# Nanobody design against a death-on-curing family toxin

The target is a bacterial type II toxin-antitoxin system death-on-curing family toxin.

Target sequence: MKEPRWVPDQAVIAIHDELIAEHEGDSGLRDPGLLAASLARPKNVFTYTDNATLCDLAAAYAFGLAKNHAFVDGNKRIALAVIDVFLPSTARRLTPNSWNRC

Starting nanobody, numbered sequentially along the chain: EVQLVESGGGLVQPGGSLRLSCAASGYTVSDYYNGWYRQAPGKGREFVAAIDTDGNIYYADSVKGRFTISRDNSKNTVYLQMNSLRAEDTAVYYCAAYDLALLSGEYWGQGTQVTVSS

The two are predicted to dock like this:
Amino acid sequence: MKEPRWVPDQAVIAIHDELIAEHEGDSGLRDPGLLAASLARPKNVFTYTDNATLCDLAAAYAFGLAKNHAFVDGNKRIALAVIDVFLPSTARRLTPNSWNRC
Amino acid sequence: EVQLVESGGGLVQPGGSLRLSCAASGYTVSDYYNGWYRQAPGKGREFVAAIDTDGNIYYADSVKGRFTISRDNSKNTVYLQMNSLRAEDTAVYYCAAYDLALLSGEYWGQGTQVTVSS
């Protein structure tokens, strides 16, 4: 597959700040290295996994962000928001069955 | 089977130095993300320093220039050299290791006390 558009690190931080503002919780980055590792994970899957799909890359984002706990609060919410931004307009135009392939 | 054992904590005067060690078993330190975290009384656990599988190093702003993380793969050990210690560095220090490939491989040591006091 062609290299997808990755979500910029700054965009992830900005989205997280907005989510915390809406839902009350501690803002802030608990571990900058775990954030870097979480955001590198889908790029590594793309580089080192033969036949990686867009769904494999989205799963890598979600698992890293939700499980590595790079933020003080809102790790699951940022994981969902990032995959929504990452999956391109093509994925948003597809039926629910296209998402089920993930 | 995975174990992390911290050592090197103690009482030290302001301006002094300590070296913390995190001896790992059941995994290879270079295959994991390794970090140091600390918790002062009445506060949450905060990030101090980390070294990733590629050797990139991360520090909290409060410790940059004073603390140095390193690893010795031959001893399967991660170190935190703490120089120019201040009273605000007083905390229980924990090492942790993360298997970022599996996401379920988060392991913590039991902690070592560092006290900086006159």

All structures and effects described here are computed predictions, and none is confirmed by experiment.

## 1. Leu103 to Ala

The first step mutates Leu103, in the nanobody's CDR3, to Ala. The leucine rests against Phe63 in a target helix.

The mutation is predicted to be helpful and enters the baseline, the best design so far. Ala103 keeps the Phe63 contact and also meets the target's Lys67. A smaller side chain may let the loop settle closer to this surface.

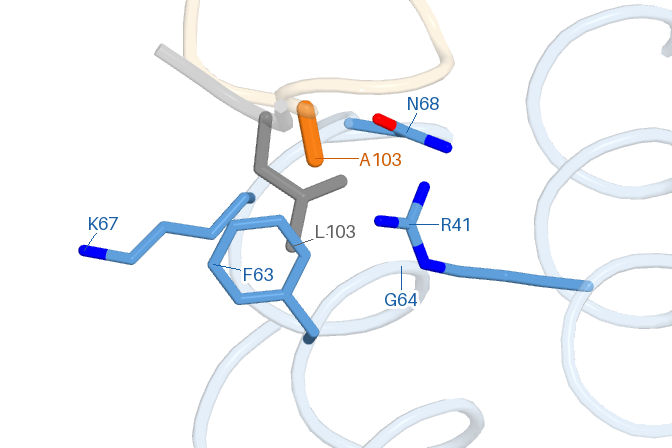
Leu103 to Ala near target Arg41, Phe63, Lys67 and Asn68, with the old side chain gray, the new one orange and target residues blue. In every panel, a dashed line is a polar contact in that particular model; some don't hold up in repeat predictions, and the text doesn't count them.

## 2. Tyr33 to His

In CDR1, Tyr33 becomes His. The tyrosine lies against target Asp31, Gly33 and Leu34, and hydrogen bonds to Asp31 and the Leu34 backbone.

This variant scores above the baseline and replaces it. His33 keeps those contacts except the backbone hydrogen bond. Meanwhile, the nanobody's Leu100 leaves target Ala37 for Leu34 and Asn68. The smaller ring probably suits the space while still satisfying Asp31, though the rearrangement at Leu100 may contribute.

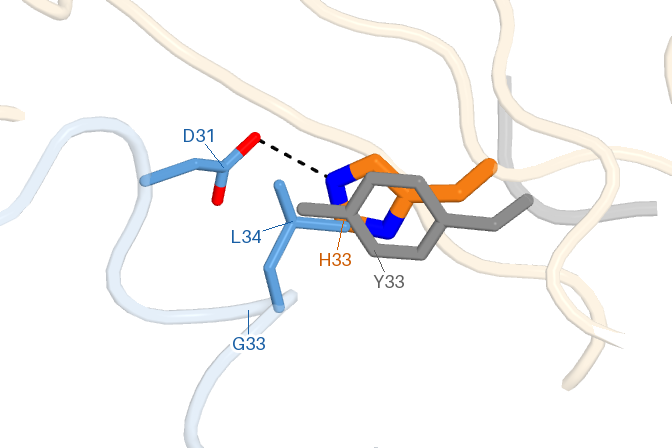
Tyr33 to His beside target Asp31, Gly33 and Leu34.

## 3. Tyr58 to Leu

Tyr58 in CDR2, which covers Pro32, Gly33 and Ala36 at the start of a target helix, is changed to Leu.

The predicted effect is strongly negative, so Tyr58 stays. Leu58 reaches only Pro32. Glycine and alanine leave a shallow surface that a flat ring likely covers better than a branched side chain can.

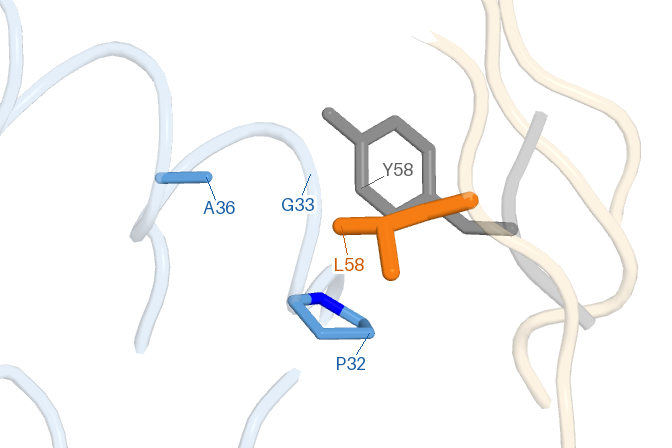
Tyr58 to Leu with target Pro32, Gly33 and Ala36.

## 4. Tyr98 to Phe

This step removes the hydroxyl from Tyr98 in CDR3. The tyrosine touches target Leu34 and hydrogen bonds to Arg30.

The change is computed to be favorable and is carried forward. Phe98 keeps the Leu34 contact without the hydrogen bond. The position seems to matter chiefly for hydrophobic contact, and the hydroxyl's bond may not repay the cost of taking it out of water.

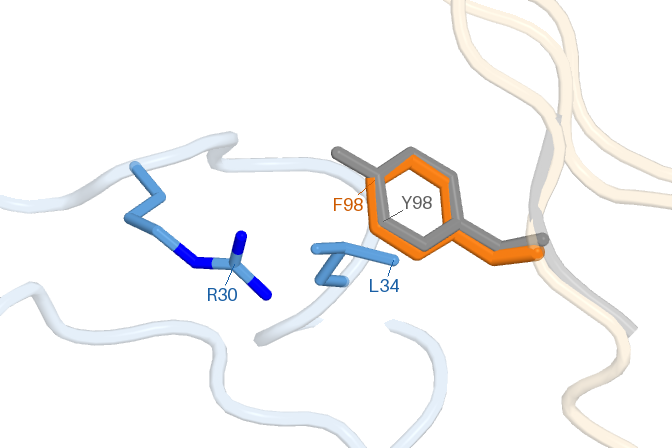
Tyr98 to Phe next to target Arg30 and Leu34.

## 5. Glu106 to Lys

Glu106 in CDR3 forms a salt bridge with Arg30 in a target loop. Mutation to Lys reverses its charge.

The reversal is predicted to be very harmful, and the baseline keeps Glu106. The variant has no reliably predicted placement on the target. The likely cause is that an attraction to Arg30 turns into a repulsion between positive charges.

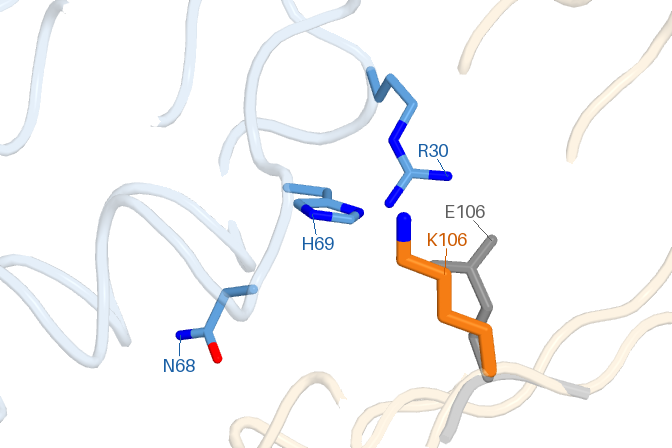
Glu106 to Lys, laid onto the earlier design's pose, with target Arg30, Asn68 and His69.

## 6. Ala101 to Val

Ala101 in CDR3, whose backbone hydrogen bonds to target Arg41, is enlarged to Val.

The variant scores about level with the baseline, which retains Ala101. Val101 makes the same bond. Because that interaction uses the main chain, a modestly larger side chain plausibly makes little difference.

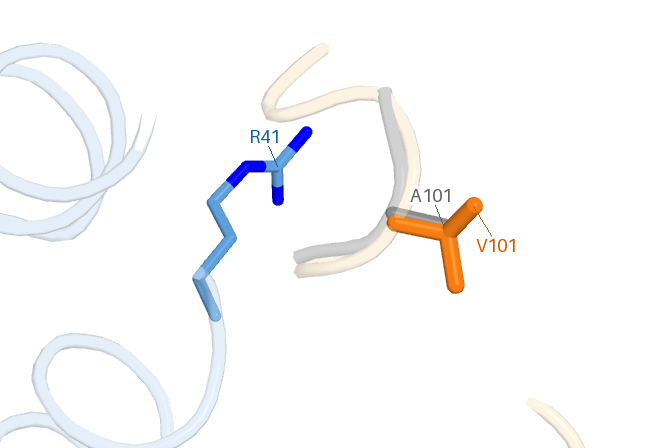
Ala101 to Val beside target Arg41.

## 7. Thr53 to Ser

Thr53 sits in CDR2 without any consistent contact with the target, and here it becomes Ser.

The mutation is predicted to be harmless but brings no gain, so it is not kept. Ser53 also has no lasting contact, which suggests that the missing methyl group plays no part in the interface.

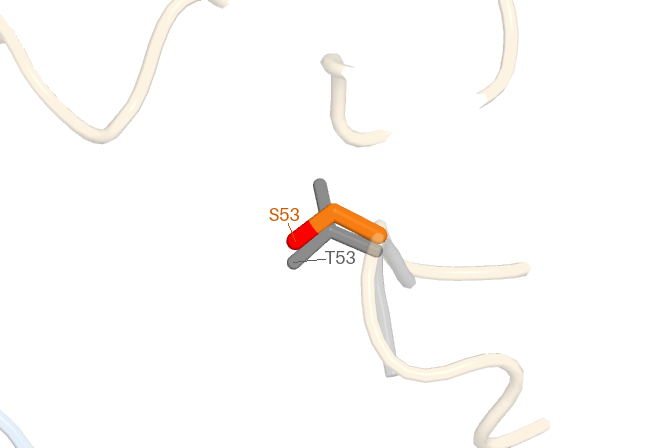
Thr53 to Ser, with no target residue close enough to draw.

## 8. His33 to Thr

His33 in CDR1 is replaced with Thr. The histidine hydrogen bonds to target Asp31 and lies against Asp31, Gly33 and Leu34.

The result is computed to be highly unfavorable, and His33 remains. The prediction no longer settles on a dependable binding arrangement. Threonine can donate a hydrogen bond, but it is probably too short to reach Asp31 and fill the ring's space.

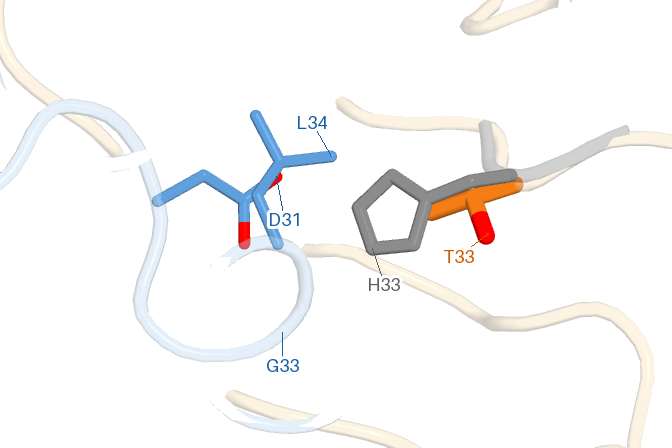
His33 to Thr, laid onto the earlier design's pose, with target Asp31, Gly33 and Leu34.

## 9. Tyr58 to Phe

Tyr58, the CDR2 ring lying over target Pro32, Gly33 and Ala36, is mutated to Phe.

The predicted effect is neutral, leaving Tyr58 in the baseline. Phe58 covers the same residues. Together with the leucine result, this points to the ring as the useful part and the hydroxyl as dispensable.

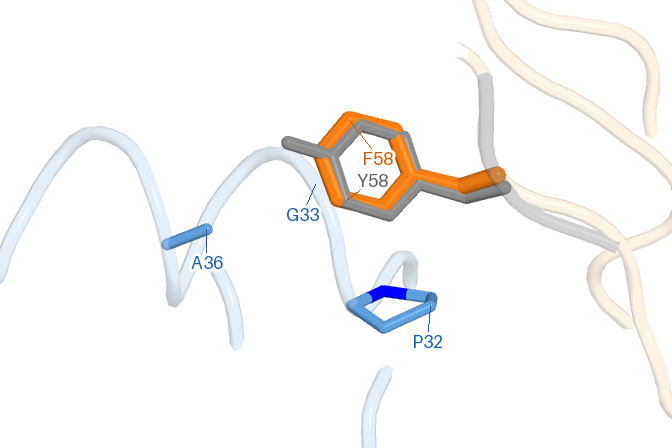
Tyr58 to Phe over target Pro32, Gly33 and Ala36.

## 10. Leu100 to Ile

Leu100 in CDR3 is swapped for its isomer, Ile. Its side chain touches target Leu34 and Asn68, and its backbone hydrogen bonds to Arg41.

The two designs score about the same, and Leu100 is retained. Ile100 preserves the backbone bond but contacts Ala37 in place of Leu34 and Asn68. An aliphatic side chain of this size apparently has more than one acceptable fit here.

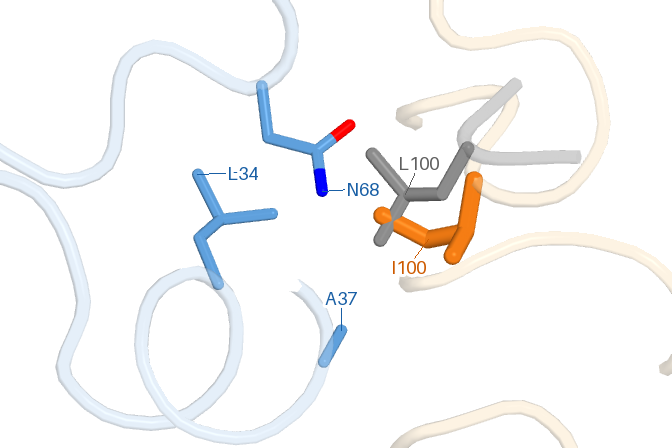
Leu100 to Ile among target Leu34, Ala37 and Asn68.

## 11. His33 to Ser

This step puts Ser in place of His33, the CDR1 residue that bonds to target Asp31 and also touches Gly33 and Leu34.

The variant scores far below the baseline and is dropped. As with threonine, its position on the target is uncertain. Both tyrosine and histidine support a defined interface, so the site seems to need the reach and surface of a ring as well as a polar group.

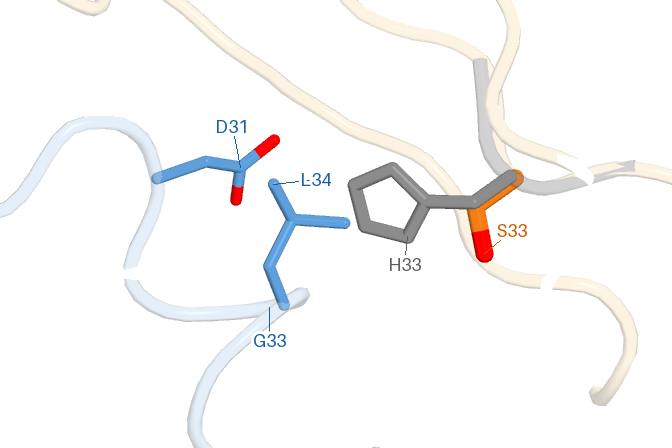
His33 to Ser, laid onto the earlier design's pose, with target Asp31, Gly33 and Leu34.

## 12. Leu100 to Arg

Leu100, set against target Leu34 and Asn68 with its backbone bonded to Arg41, becomes Arg.

This mutation is predicted to be severely harmful and is not adopted. No trustworthy arrangement of the complex emerges. A long, positively charged side chain probably fits poorly on this partly hydrophobic patch, and nearby Arg41 may repel it.

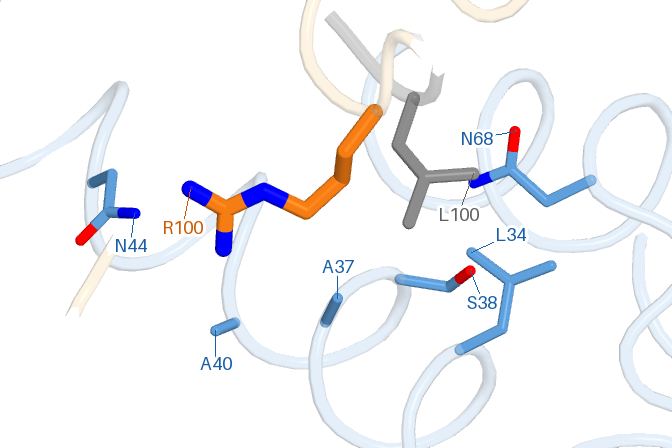
Leu100 to Arg with target Leu34, Ala37, Ser38, Ala40, Asn44 and Asn68.

## 13. Leu100 to Phe

Phe now replaces Leu100, placing an aromatic ring where the leucine meets target Leu34 and Asn68 and holds Arg41 through its backbone.

The predicted effect is negative, so the baseline is unchanged. Phe100 keeps these interactions and adds Ala37, but the nanobody's Ala103 loses touch with target Lys67. The bulkier ring may displace the rest of CDR3, so extra contact at one residue need not improve the whole interface.

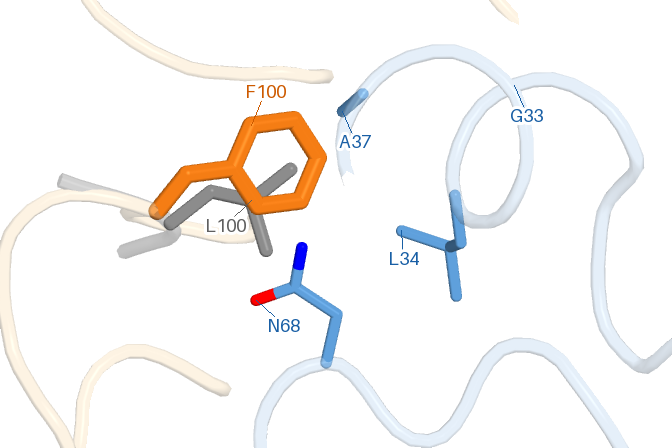
Leu100 to Phe near target Gly33, Leu34, Ala37 and Asn68.

## 14. Phe98 to Pro

Phe98 in CDR3, which leans on target Leu34, is mutated to Pro.

The change is computed to be strongly unfavorable, and Phe98 stays. The nanobody cannot be placed on the target with confidence. Proline removes the aromatic surface, restricts the backbone and lacks an amide hydrogen, any of which could disrupt the base of CDR3.

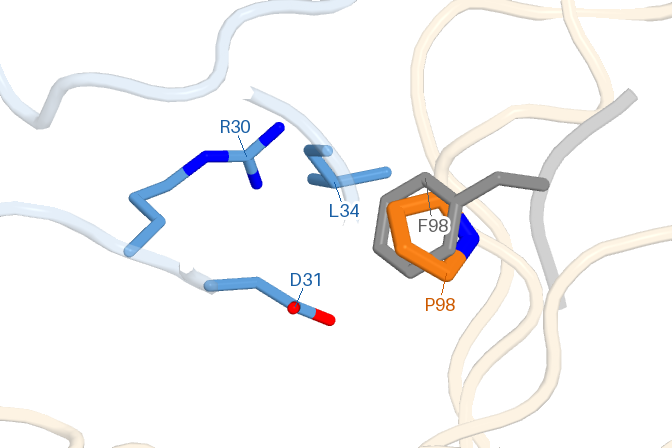
Phe98 to Pro, laid onto the earlier design's pose, with target Arg30, Asp31 and Leu34.

## 15. Leu102 to Asn

Leu102 in CDR3 only grazes target Phe63. This step changes it to the polar Asn.

The mutation is predicted to be harmless, with no advantage that would bring it into the baseline. Asn102 has no persistent target contact, so the leucine's marginal one likely contributes little.

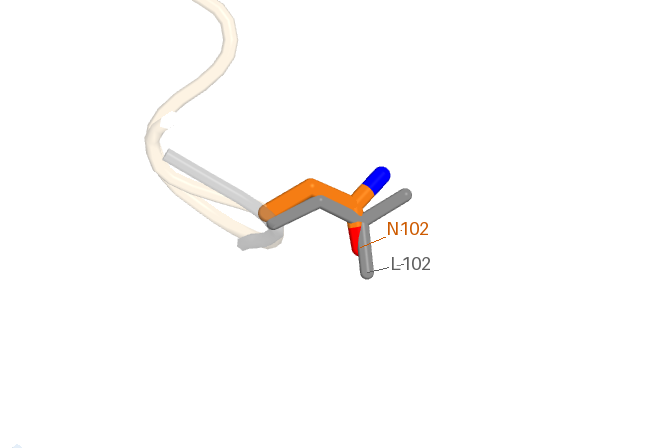
Leu102 to Asn, with no target residue near enough to show.

## 16. Leu100 to Tyr

Leu100, the CDR3 partner of target Leu34, Asn68 and, through its backbone, Arg41, is changed to Tyr.

The design scores far below the baseline, and leucine is kept. Tyr100 retains Leu34 and the Arg41 bond while trading Asn68 for Ala37. Isoleucine also gives up Asn68 without penalty, so the contacts alone do not explain the drop. Ring bulk is a plausible cause, as with phenylalanine, perhaps aggravated by a poorly accommodated hydroxyl.

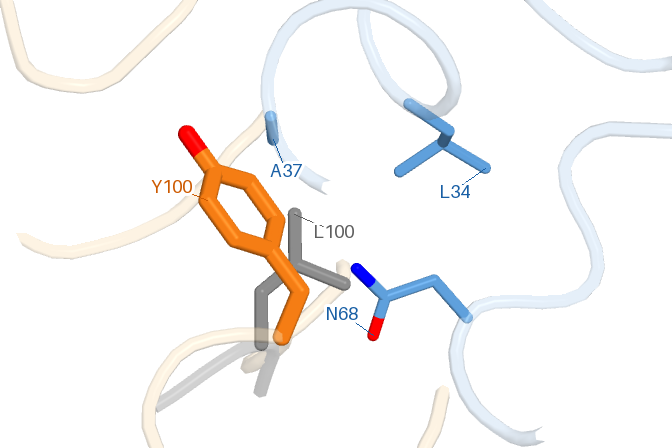
Leu100 to Tyr among target Leu34, Ala37 and Asn68.

## 17. Asn34 to Thr

The nanobody's Asn34 follows His33 in CDR1 and has no stable target contact. It is mutated to Thr.

The computed effect is negligible, and the baseline keeps Asn34. Thr34 does not engage the target either, which probably explains why the swap is tolerated.

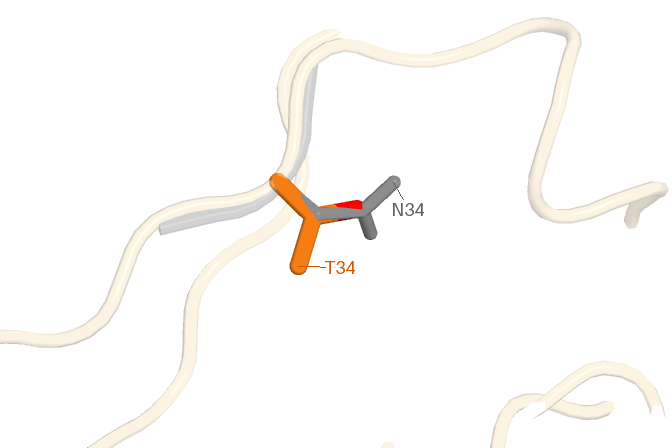
Asn34 to Thr, with no target residue within drawing range.

## 18. Tyr58 to Thr

Tyr58 in CDR2, spanning target Pro32, Gly33 and Ala36, is shortened to Thr.

The mutation is predicted to be harmful and is not carried forward. Like leucine, Thr58 touches only Pro32, supporting the inference that a ring is needed to cover Gly33 and Ala36. The contacts do not show why threonine costs less than leucine.

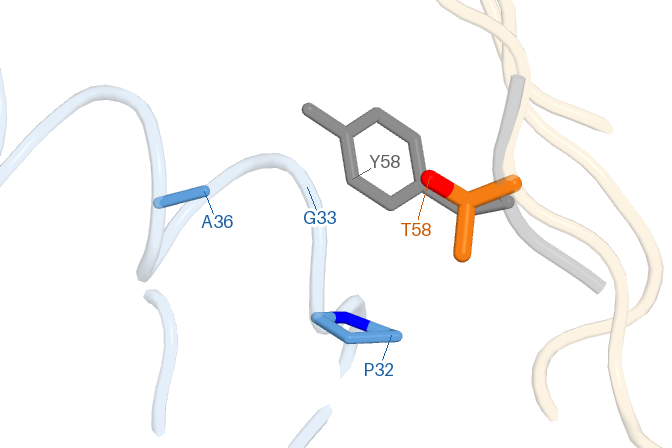
Tyr58 to Thr with target Pro32, Gly33 and Ala36.

## The final design

The best design combines Leu103 to Ala, Tyr33 to His and Tyr98 to Phe. It scores far above the starting nanobody, and its interface is predicted with confidence.

Final sequence: EVQLVESGGGLVQPGGSLRLSCAASGYTVSDYHNGWYRQAPGKGREFVAAIDTDGNIYYADSVKGRFTISRDNSKNTVYLQMNSLRAEDTAVYYCAAFDLALASGEYWGQGTQVTVSS

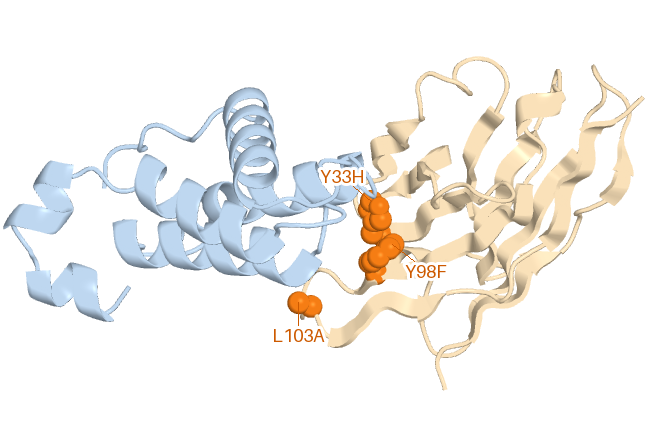
The whole final complex, with the target pale blue, the nanobody pale orange and side chains that differ from the start as orange spheres.

## What the predictions favor

The interface centers on the target's Arg30 and Asp31 and the helical residues that follow. At nanobody position 33, the predictions favor a ring that can hydrogen bond to Asp31, with His ahead of Tyr. Position 58 calls for an aromatic ring, Tyr or Phe, over target Pro32, Gly33 and Ala36. Framework Tyr37 also bonds to target Asp31, and Phe47 touches Asp31 and Pro32, although neither is tested by mutation.

In CDR3, the favored residues are Phe98 against target Leu34, a medium aliphatic Leu or Ile at 100, a small Ala103 against target Phe63 and Lys67, and acidic Glu106 opposite target Arg30. The backbone at 100 and 101 holds target Arg41. Nanobody positions 34, 53, 101 and 102 each tolerate the substitution tried without gaining from it.

The predictions argue against short polar side chains at 33, losing the ring at 58, proline at 98, aromatic bulk at 100, and positive charge at 100 or 106, both of which lie near target arginines.